Scientist: The target is a TIGR01244 family sulfur transferase from Allosphingosinicella sp.

Its sequence is: MVFFRELDPQVLVADAPMRGPDMAAAAARGVTLAINNRPDHEETGQWNSLDLEEAARAAGMDYVHIPVSKEFSEDKVAALTEALLKAEGRVLMFCASGTRSTYLWALAQAKAGESPEALDRSAKRAGYSLGPLMNWLRRAGAAPE

The starting minibinder is: MSETFKVSILFKDPFGRPVARLVAEDVDVEEAVRLIREYAAKGPIYVKIRSVSEEGESIANMYVSPDGARLRSGEERSAAREAALEVIEELKR

Modelled complex:
């Protein structure tokens, strides 16, 4: 069973892999956009992006696939940043455990100028630690663009 | 006590790339309007207003262009939504 964790009032993260039937529960939480951060074919029996998109749209949500694995490229951070600011409701982010989604969220917010320490407090309330990422978050906030 | 807000703006840099920036951390609506006008003078922007209250945090998003401003998201009766609506009204002047 997947549980939705609140990173902030707009953004929820799933703490387990999403399956098609889980999209209705997200919609009931006010989610209007599902962001899949999990690359296809990571695990046997995994729901692929095409099937998850169909399920999200059947539940009345928009869908974006921004897959991240080991690298968090600037293009992925920028895509998330635009999606969050343009969203017309709550956003659900998901990967396998929610950790990569939380990291991408934190990088986007830190690049925009949010405090890494405040982001870590918010992530910890949702059950995630940004400890491994803190130096990167500080550099992202200091770097031009 | 007076409500204060964080304001973040998505705008385009001189090369046309999207940039998000936290431009204010403890401003009231009047200060937020001044900042939003300054950025909107350079082109259409998306704005996020975030507040913290005794009941928690709230977020509202809005779009500002030369043709006007409109609310995009915000929980009903939240401090952030109410602030965003006030900003929209002030931008009409």

Colleague: Every structure and outcome here is a prediction from a modelled interface, with nothing measured.

Scientist: What does K48S, in the binder's third strand, do?

Colleague: It is predicted to be strongly deleterious. Binder Lys48 only grazes target Leu85 and Gln109, yet with serine there the binder has no reliable placement on the target. The lysine's reach or positive charge may matter more than those light contacts suggest. The starting design remains the incumbent.

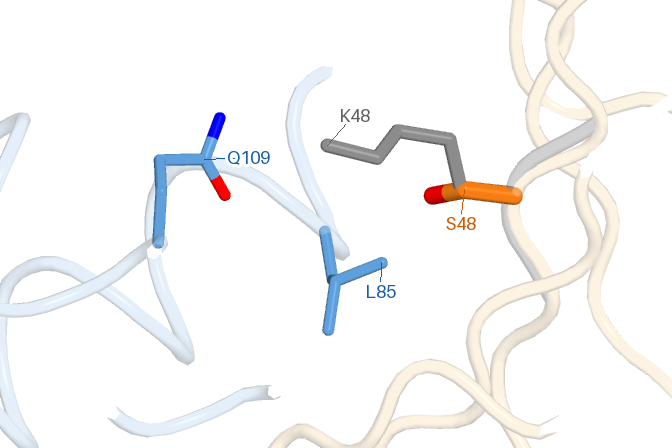
K48S is overlaid on the earlier design's pose, with the old side chain gray, the new one orange, and target Leu85 and Gln109 blue. Each close-up shows one of several predicted models, with close polar atoms joined by dashes; only those that persist from model to model count as bonds in the text.

Scientist: What about L22Y in the second strand, together with E57Q in the fourth?

Colleague: That variant scores far below the incumbent and is dropped. Binder Leu22 makes a backbone-to-backbone hydrogen bond with target Ala112 and rests against Gly113 and Glu114, while binder Glu57 lies against target Pro9. With both replaced, no convincing complex emerges. A bulky ring might crowd the target loop, or the lost charge might matter, but the two effects cannot be separated.

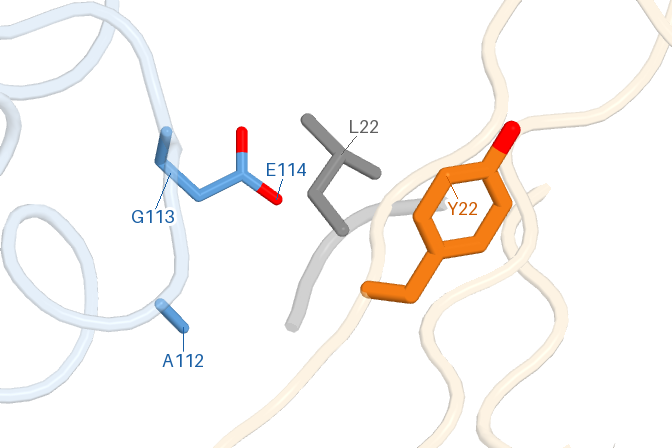
L22Y is superimposed on the earlier design's pose beside target Ala112, Gly113 and Glu114.

Scientist: And L22V, paired with R72N in the fifth strand?

Colleague: The pair is predicted to be beneficial, and both substitutions enter the incumbent. Binder Val22 keeps the backbone bond to target Ala112 and the contact with Gly113, but no longer reaches Glu114. Binder Asn72 still touches target Glu88, giving up the arginine's salt bridge to it, along with the packing and hydrogen bond to Lys86.

Elsewhere, binder Arg50 gains a salt bridge with target Glu114, and binder Asn61 gains a hydrogen bond to the backbone of target Leu84. Smaller side chains may let the sheet settle differently, though neither substitution can take the credit alone.

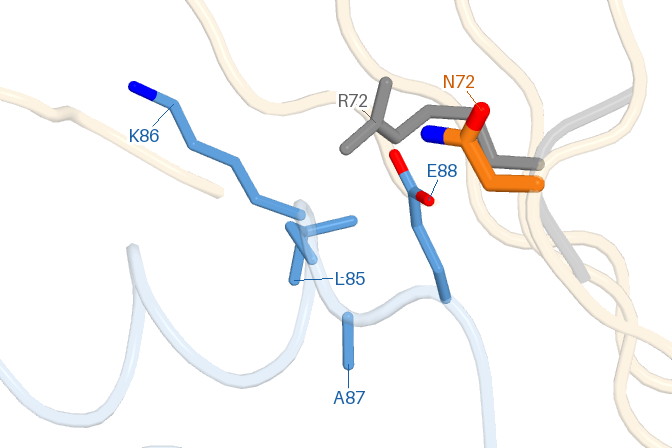
R72N is shown with target Leu85, Lys86, Ala87 and Glu88.

Scientist: How does N61R fare in the fourth strand?

Colleague: It is expected to reduce affinity sharply, so Asn61 stays. The arginine retains the hydrogen bond to the backbone of target Leu84, adds one to Gln10, and lies against Gln10, Leu84 and Leu85. Binder Lys48 also gains a salt bridge with target Glu114, but binder Leu10 loses its packing against target Glu82 and Lys86. Accommodating the longer side chain may pull a more valuable patch away from the target helix.

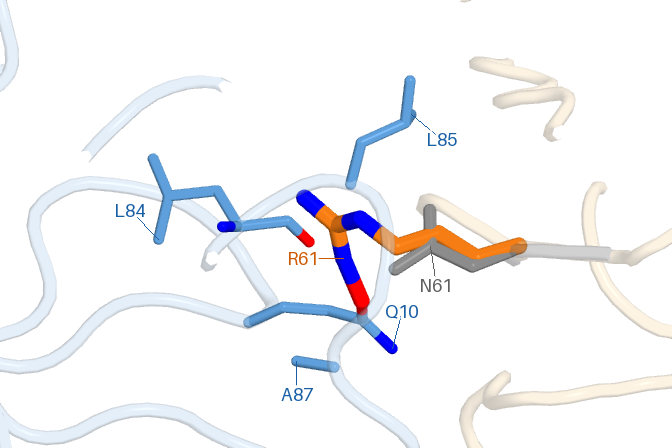
N61R appears among target Gln10, Leu84, Leu85 and Ala87.

Scientist: What happens when E57K reverses a charge on that same strand?

Colleague: The variant scores well below the incumbent, which keeps Glu57. The glutamate sits against target Pro9, whereas the lysine hardly reaches it. Binder Leu10 also loses contact with target Lys86, and a new salt bridge from binder Arg17 to target Asp75 does not compensate. A positive charge may be unwelcome here, perhaps because target Arg125 is nearby.

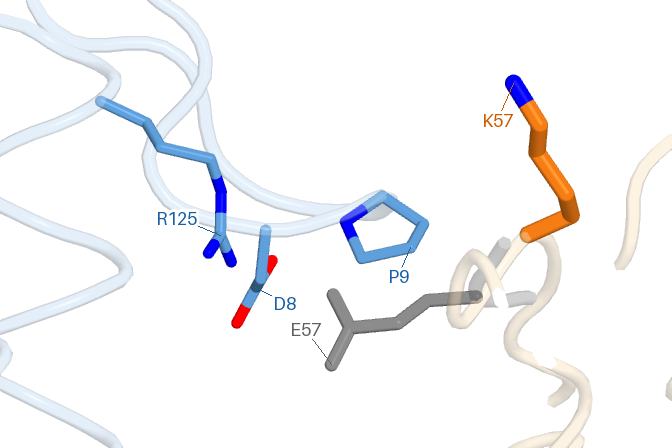
E57K is drawn with target Asp8, Pro9 and Arg125.

Scientist: What does L10F do in the first strand?

Colleague: It is predicted to be very harmful, and the leucine is retained. Binder Leu10 nestles against Glu82, Leu85 and Lys86 on the target helix, while phenylalanine meets Thr81 and Leu85 instead. Binder Asn72 loses touch with target Glu88, although binder Ala20, Lys48 and Asn61 gain contacts with target Ala112, Glu114 and Gln10, respectively. Both side chains are hydrophobic, so shape is the likely difference, with the broad, rigid ring shifting how the sheet sits.

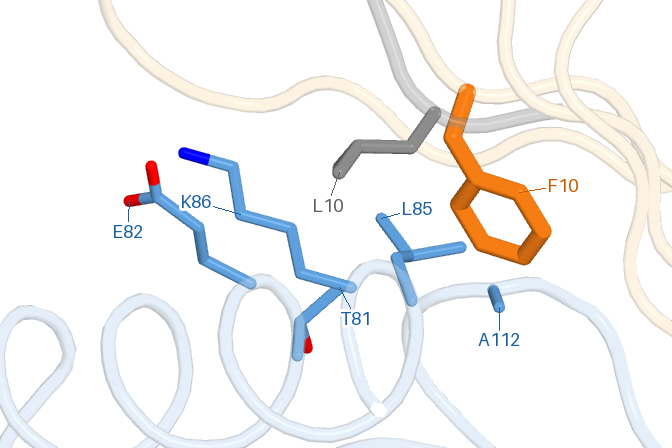
L10F is shown alongside target Thr81, Glu82, Leu85, Lys86 and Ala112.

Scientist: And V19K, in the second strand?

Colleague: This one scores far below the incumbent and is set aside. Binder Val19 has no consistent contact with the target, yet the lysine variant lacks a dependable bound arrangement. The contacts don't explain that. Since side chains alternate between the faces of a strand, the valine may support the binder's own fold, where a charge could be disruptive.

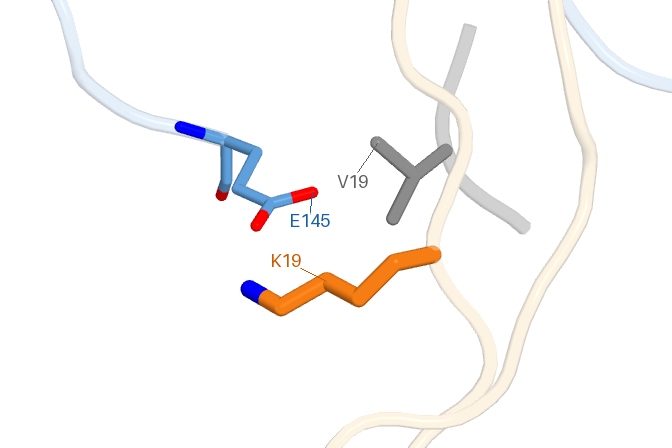
V19K is laid over the earlier design's pose, with target Glu145 drawn.

Scientist: What about A20G, next door?

Colleague: A large drop in affinity is expected, so the alanine remains. Binder Ala20 brushes target Thr81, Lys111 and Ala112, and glycine makes similarly faint contact with Thr81, Leu85 and Ala112. That small difference says little about the result. Glycine removes a methyl group and makes the backbone more flexible, which may destabilize the strand.

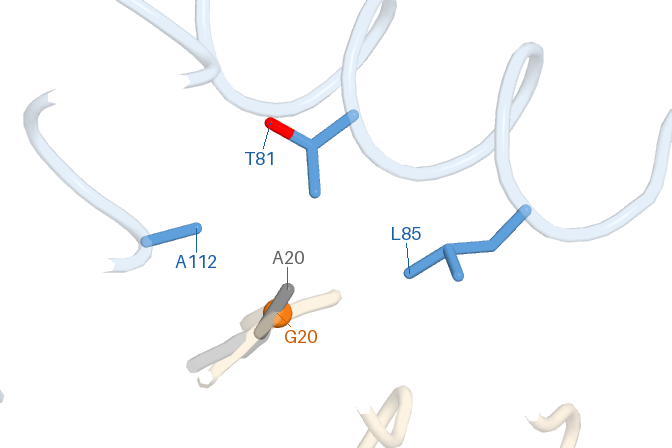
A20G appears with target Thr81, Leu85 and Ala112.

Scientist: How does K48R, in the third strand, compare?

Colleague: It is expected to enhance affinity, and this variant becomes the incumbent. Before the substitution, binder Lys48 hydrogen-bonds to target Gln109. Arginine instead bonds to target Gln10 and the backbone of Leu84 while leaning on Leu85, and binder Arg70 gains a salt bridge with target Glu88. Arginine keeps the positive charge and spreads its hydrogen-bond donors over a broad, flat group, which probably helps it join two parts of the target.

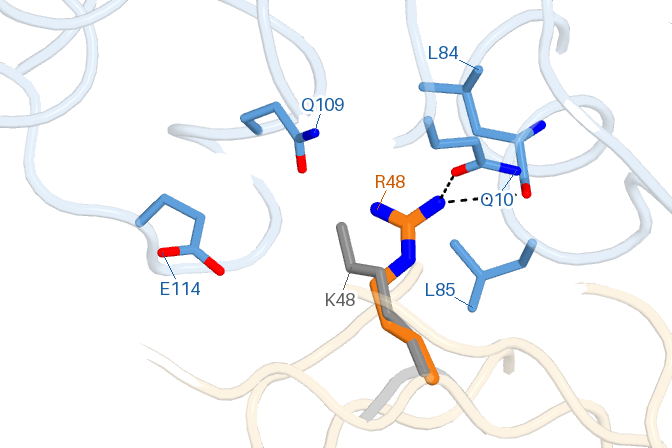
K48R is drawn among target Gln10, Leu84, Leu85, Gln109 and Glu114.

Scientist: On the same strand, what is the effect of Y46W?

Colleague: It is predicted to be strongly deleterious and is not kept. Binder Tyr46 rests against target Leu85 and Lys86, and so does tryptophan. Binder Glu57 even gains a salt bridge with target Arg125, so the contacts offer no clear cause. The larger ring may fit less comfortably, or the tyrosine hydroxyl may have a role they don't reveal.

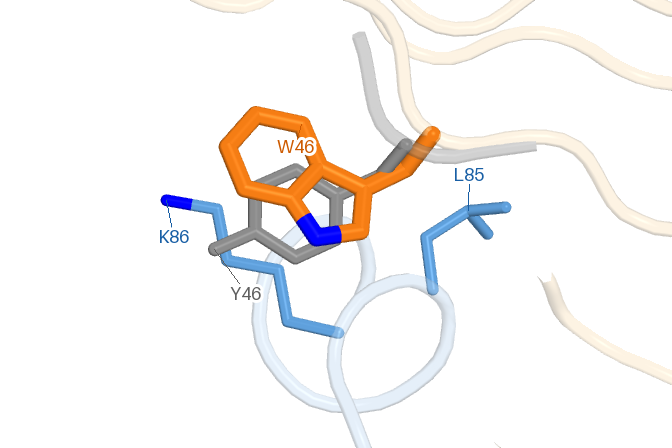
Y46W is shown beside target Leu85 and Lys86.

Scientist: And Y46M at that position?

Colleague: It also scores far below the incumbent, leaving Tyr46 in place. Methionine still meets target Leu85 and Lys86, but binder Arg48 trades its hydrogen bonds to target Gln10 and Leu84 for one to Gln109. Binder Leu10 loses target Lys86, while binder Asn61 picks up contact with target Leu85. Taken with the tryptophan result, this suggests that tyrosine's particular shape suits the site, and that touching the same partners is not enough.

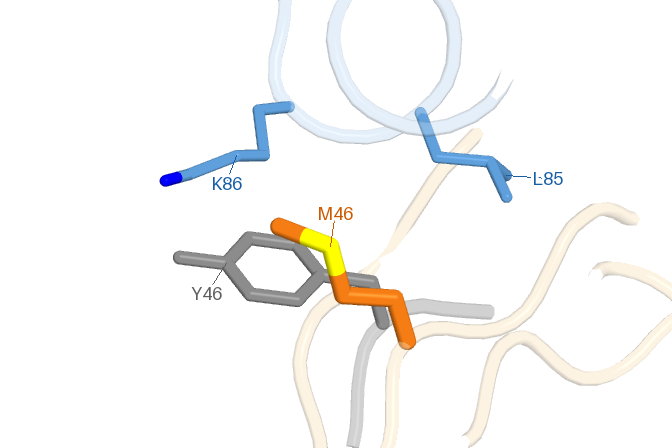
Y46M is pictured with target Leu85 and Lys86.

Scientist: What does S73D do in the fifth strand?

Colleague: It is predicted to be harmful, though less so than the substitutions at position 46, and serine stays. Binder Ser73 fits against Glu88 and Gly89 in a target loop, whereas aspartate only skims Glu88. Repulsion between the two carboxylates is a plausible reason.

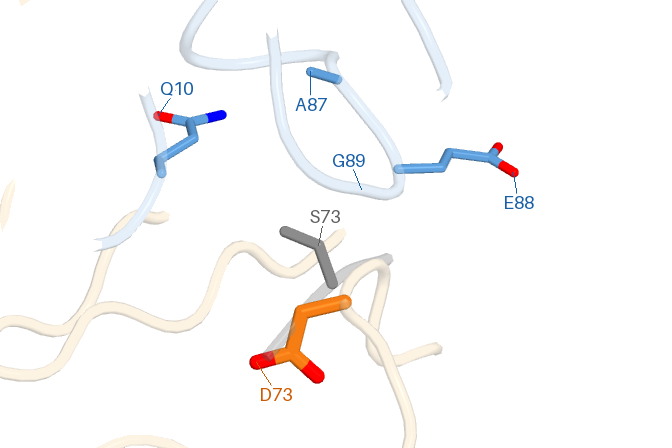
S73D appears with target Gln10, Ala87, Glu88 and Gly89.

Scientist: What if L10E in the first strand is combined with E57Q in the fourth?

Colleague: Together they are expected to reduce affinity greatly, and neither is carried forward. In the incumbent, binder Leu10 covers target Glu82, Leu85 and Lys86, and binder Glu57 touches target Pro9. The variant cannot be placed with any certainty. A glutamate facing the target's hydrophobic Leu85 and acidic Glu82 looks unfavorable, but both variants containing E57Q lose their placement, so it may contribute too.

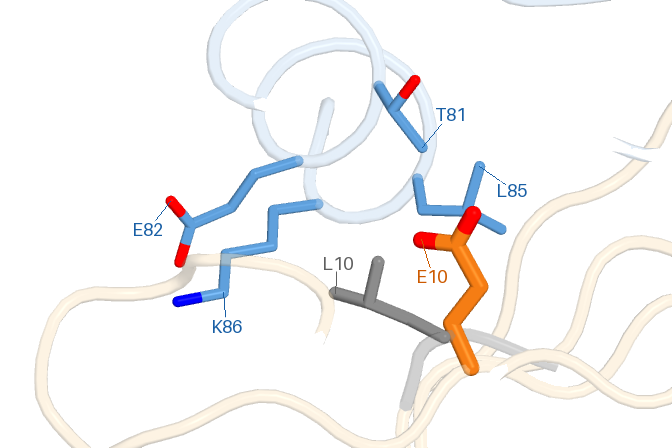
L10E is overlaid on the earlier design's pose near target Thr81, Glu82, Leu85 and Lys86.

Scientist: How about N72L, in the fifth strand?

Colleague: That variant scores above the incumbent and replaces it. Binder Asn72 touches only target Glu88, while leucine lies against both Lys86 and Glu88. Binder Asn61 adds packing against target Leu85 and a hydrogen bond to its backbone, although binder Arg70 loses its salt bridge with target Glu88. Lysine and glutamate have nonpolar stems beneath their charged tips, and leucine probably makes good use of that surface.

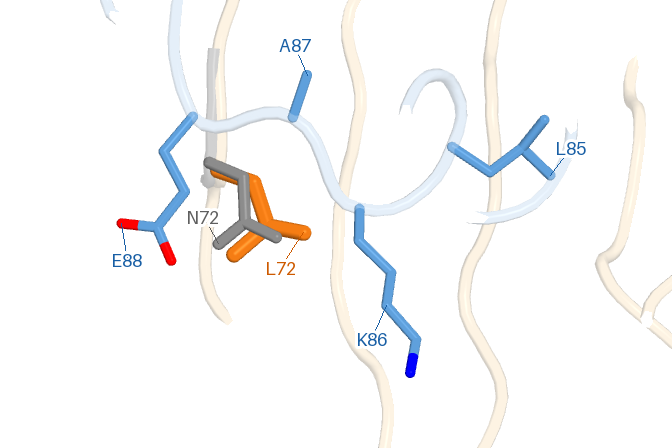
N72L is drawn beside target Leu85, Lys86, Ala87 and Glu88.

Scientist: What does R50D do in the third strand?

Colleague: It is predicted to be severely harmful, and the incumbent keeps its arginine. Binder Arg50 forms salt bridges with target Asp8 and Glu114, while the aspartate variant settles into no trustworthy position on the target. A short, negative side chain would likely forfeit those bridges and repel both acids.

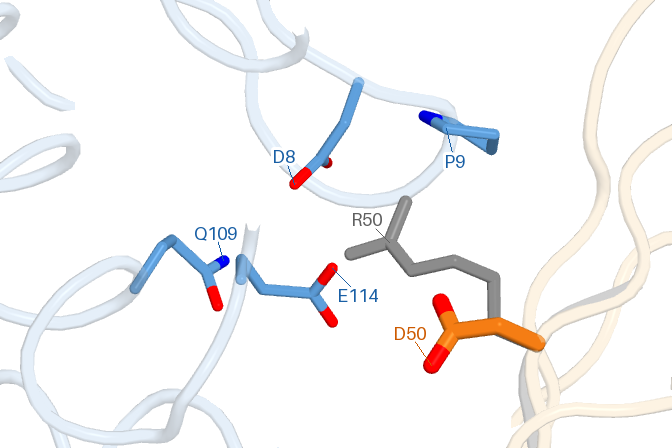
R50D is superimposed on the earlier design's pose with target Asp8, Pro9, Gln109 and Glu114.

Scientist: What comes of A20V, in the second strand?

Colleague: It is predicted to be deleterious, so Ala20 is kept. In this incumbent the alanine rests on target Leu85, and valine extends that contact to Thr81 and Ala112. However, binder Arg48 loses its hydrogen bond to the backbone of target Leu84, and binder Asn61 loses those to target Leu85 and Ala87. New links from binder Arg48 to target Gln109 and from binder Arg70 to target Glu88 don't make up for it. The added bulk may prop the sheet away from the end of the helix.

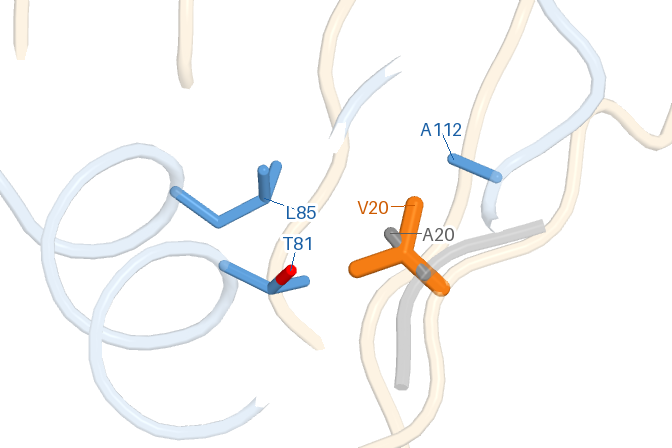
A20V is shown with target Thr81, Leu85 and Ala112.

Scientist: Which design is best overall?

Colleague: The one carrying L22V, K48R and R72L, the last reached by way of asparagine. It scores far above the start, and its interface is predicted with confidence.

Its sequence is: MSETFKVSILFKDPFGRPVARVVAEDVDVEEAVRLIREYAAKGPIYVRIRSVSEEGESIANMYVSPDGARLLSGEERSAAREAALEVIEELKR

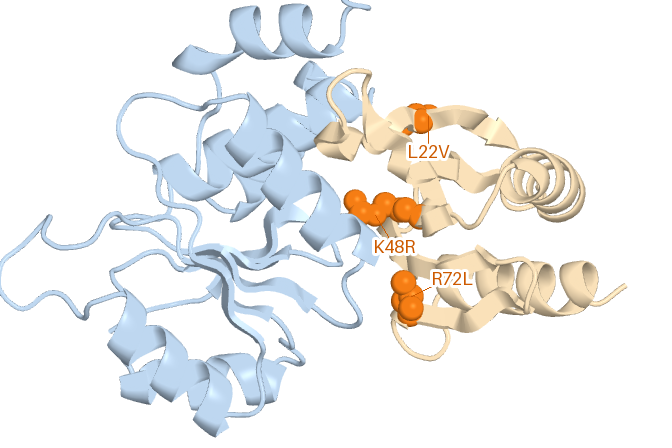
The whole final complex has the target in pale blue and the binder in pale orange, with side chains that differ from the start as orange spheres.

Scientist: So what does this target want from a binder?

Colleague: The predictions favor a sheet fitted closely around target Leu85 and Lys86, with binder Leu10, Ala20, Tyr46 and Leu72 supplying the packing. They favor hydrogen-bond donors, binder Arg48, Asn61 and Ser73, facing the target backbone where that helix ends, and a positive binder Arg50 between target Asp8 and Glu114. A compact binder Val22 holds the backbone bond to target Ala112, while binder Glu57 and Ile59 cover target Pro9.

On the binder, they disfavor extra bulk at positions 10, 20, 46 and 61, as well as glycine at 20, methionine at 46 and serine at 48. Acids at 50 or 73 and lysine at 19 or 57 also score poorly. Throughout, added contacts are no guarantee of a better prediction, since they can come at the cost of existing packing and backbone hydrogen bonds.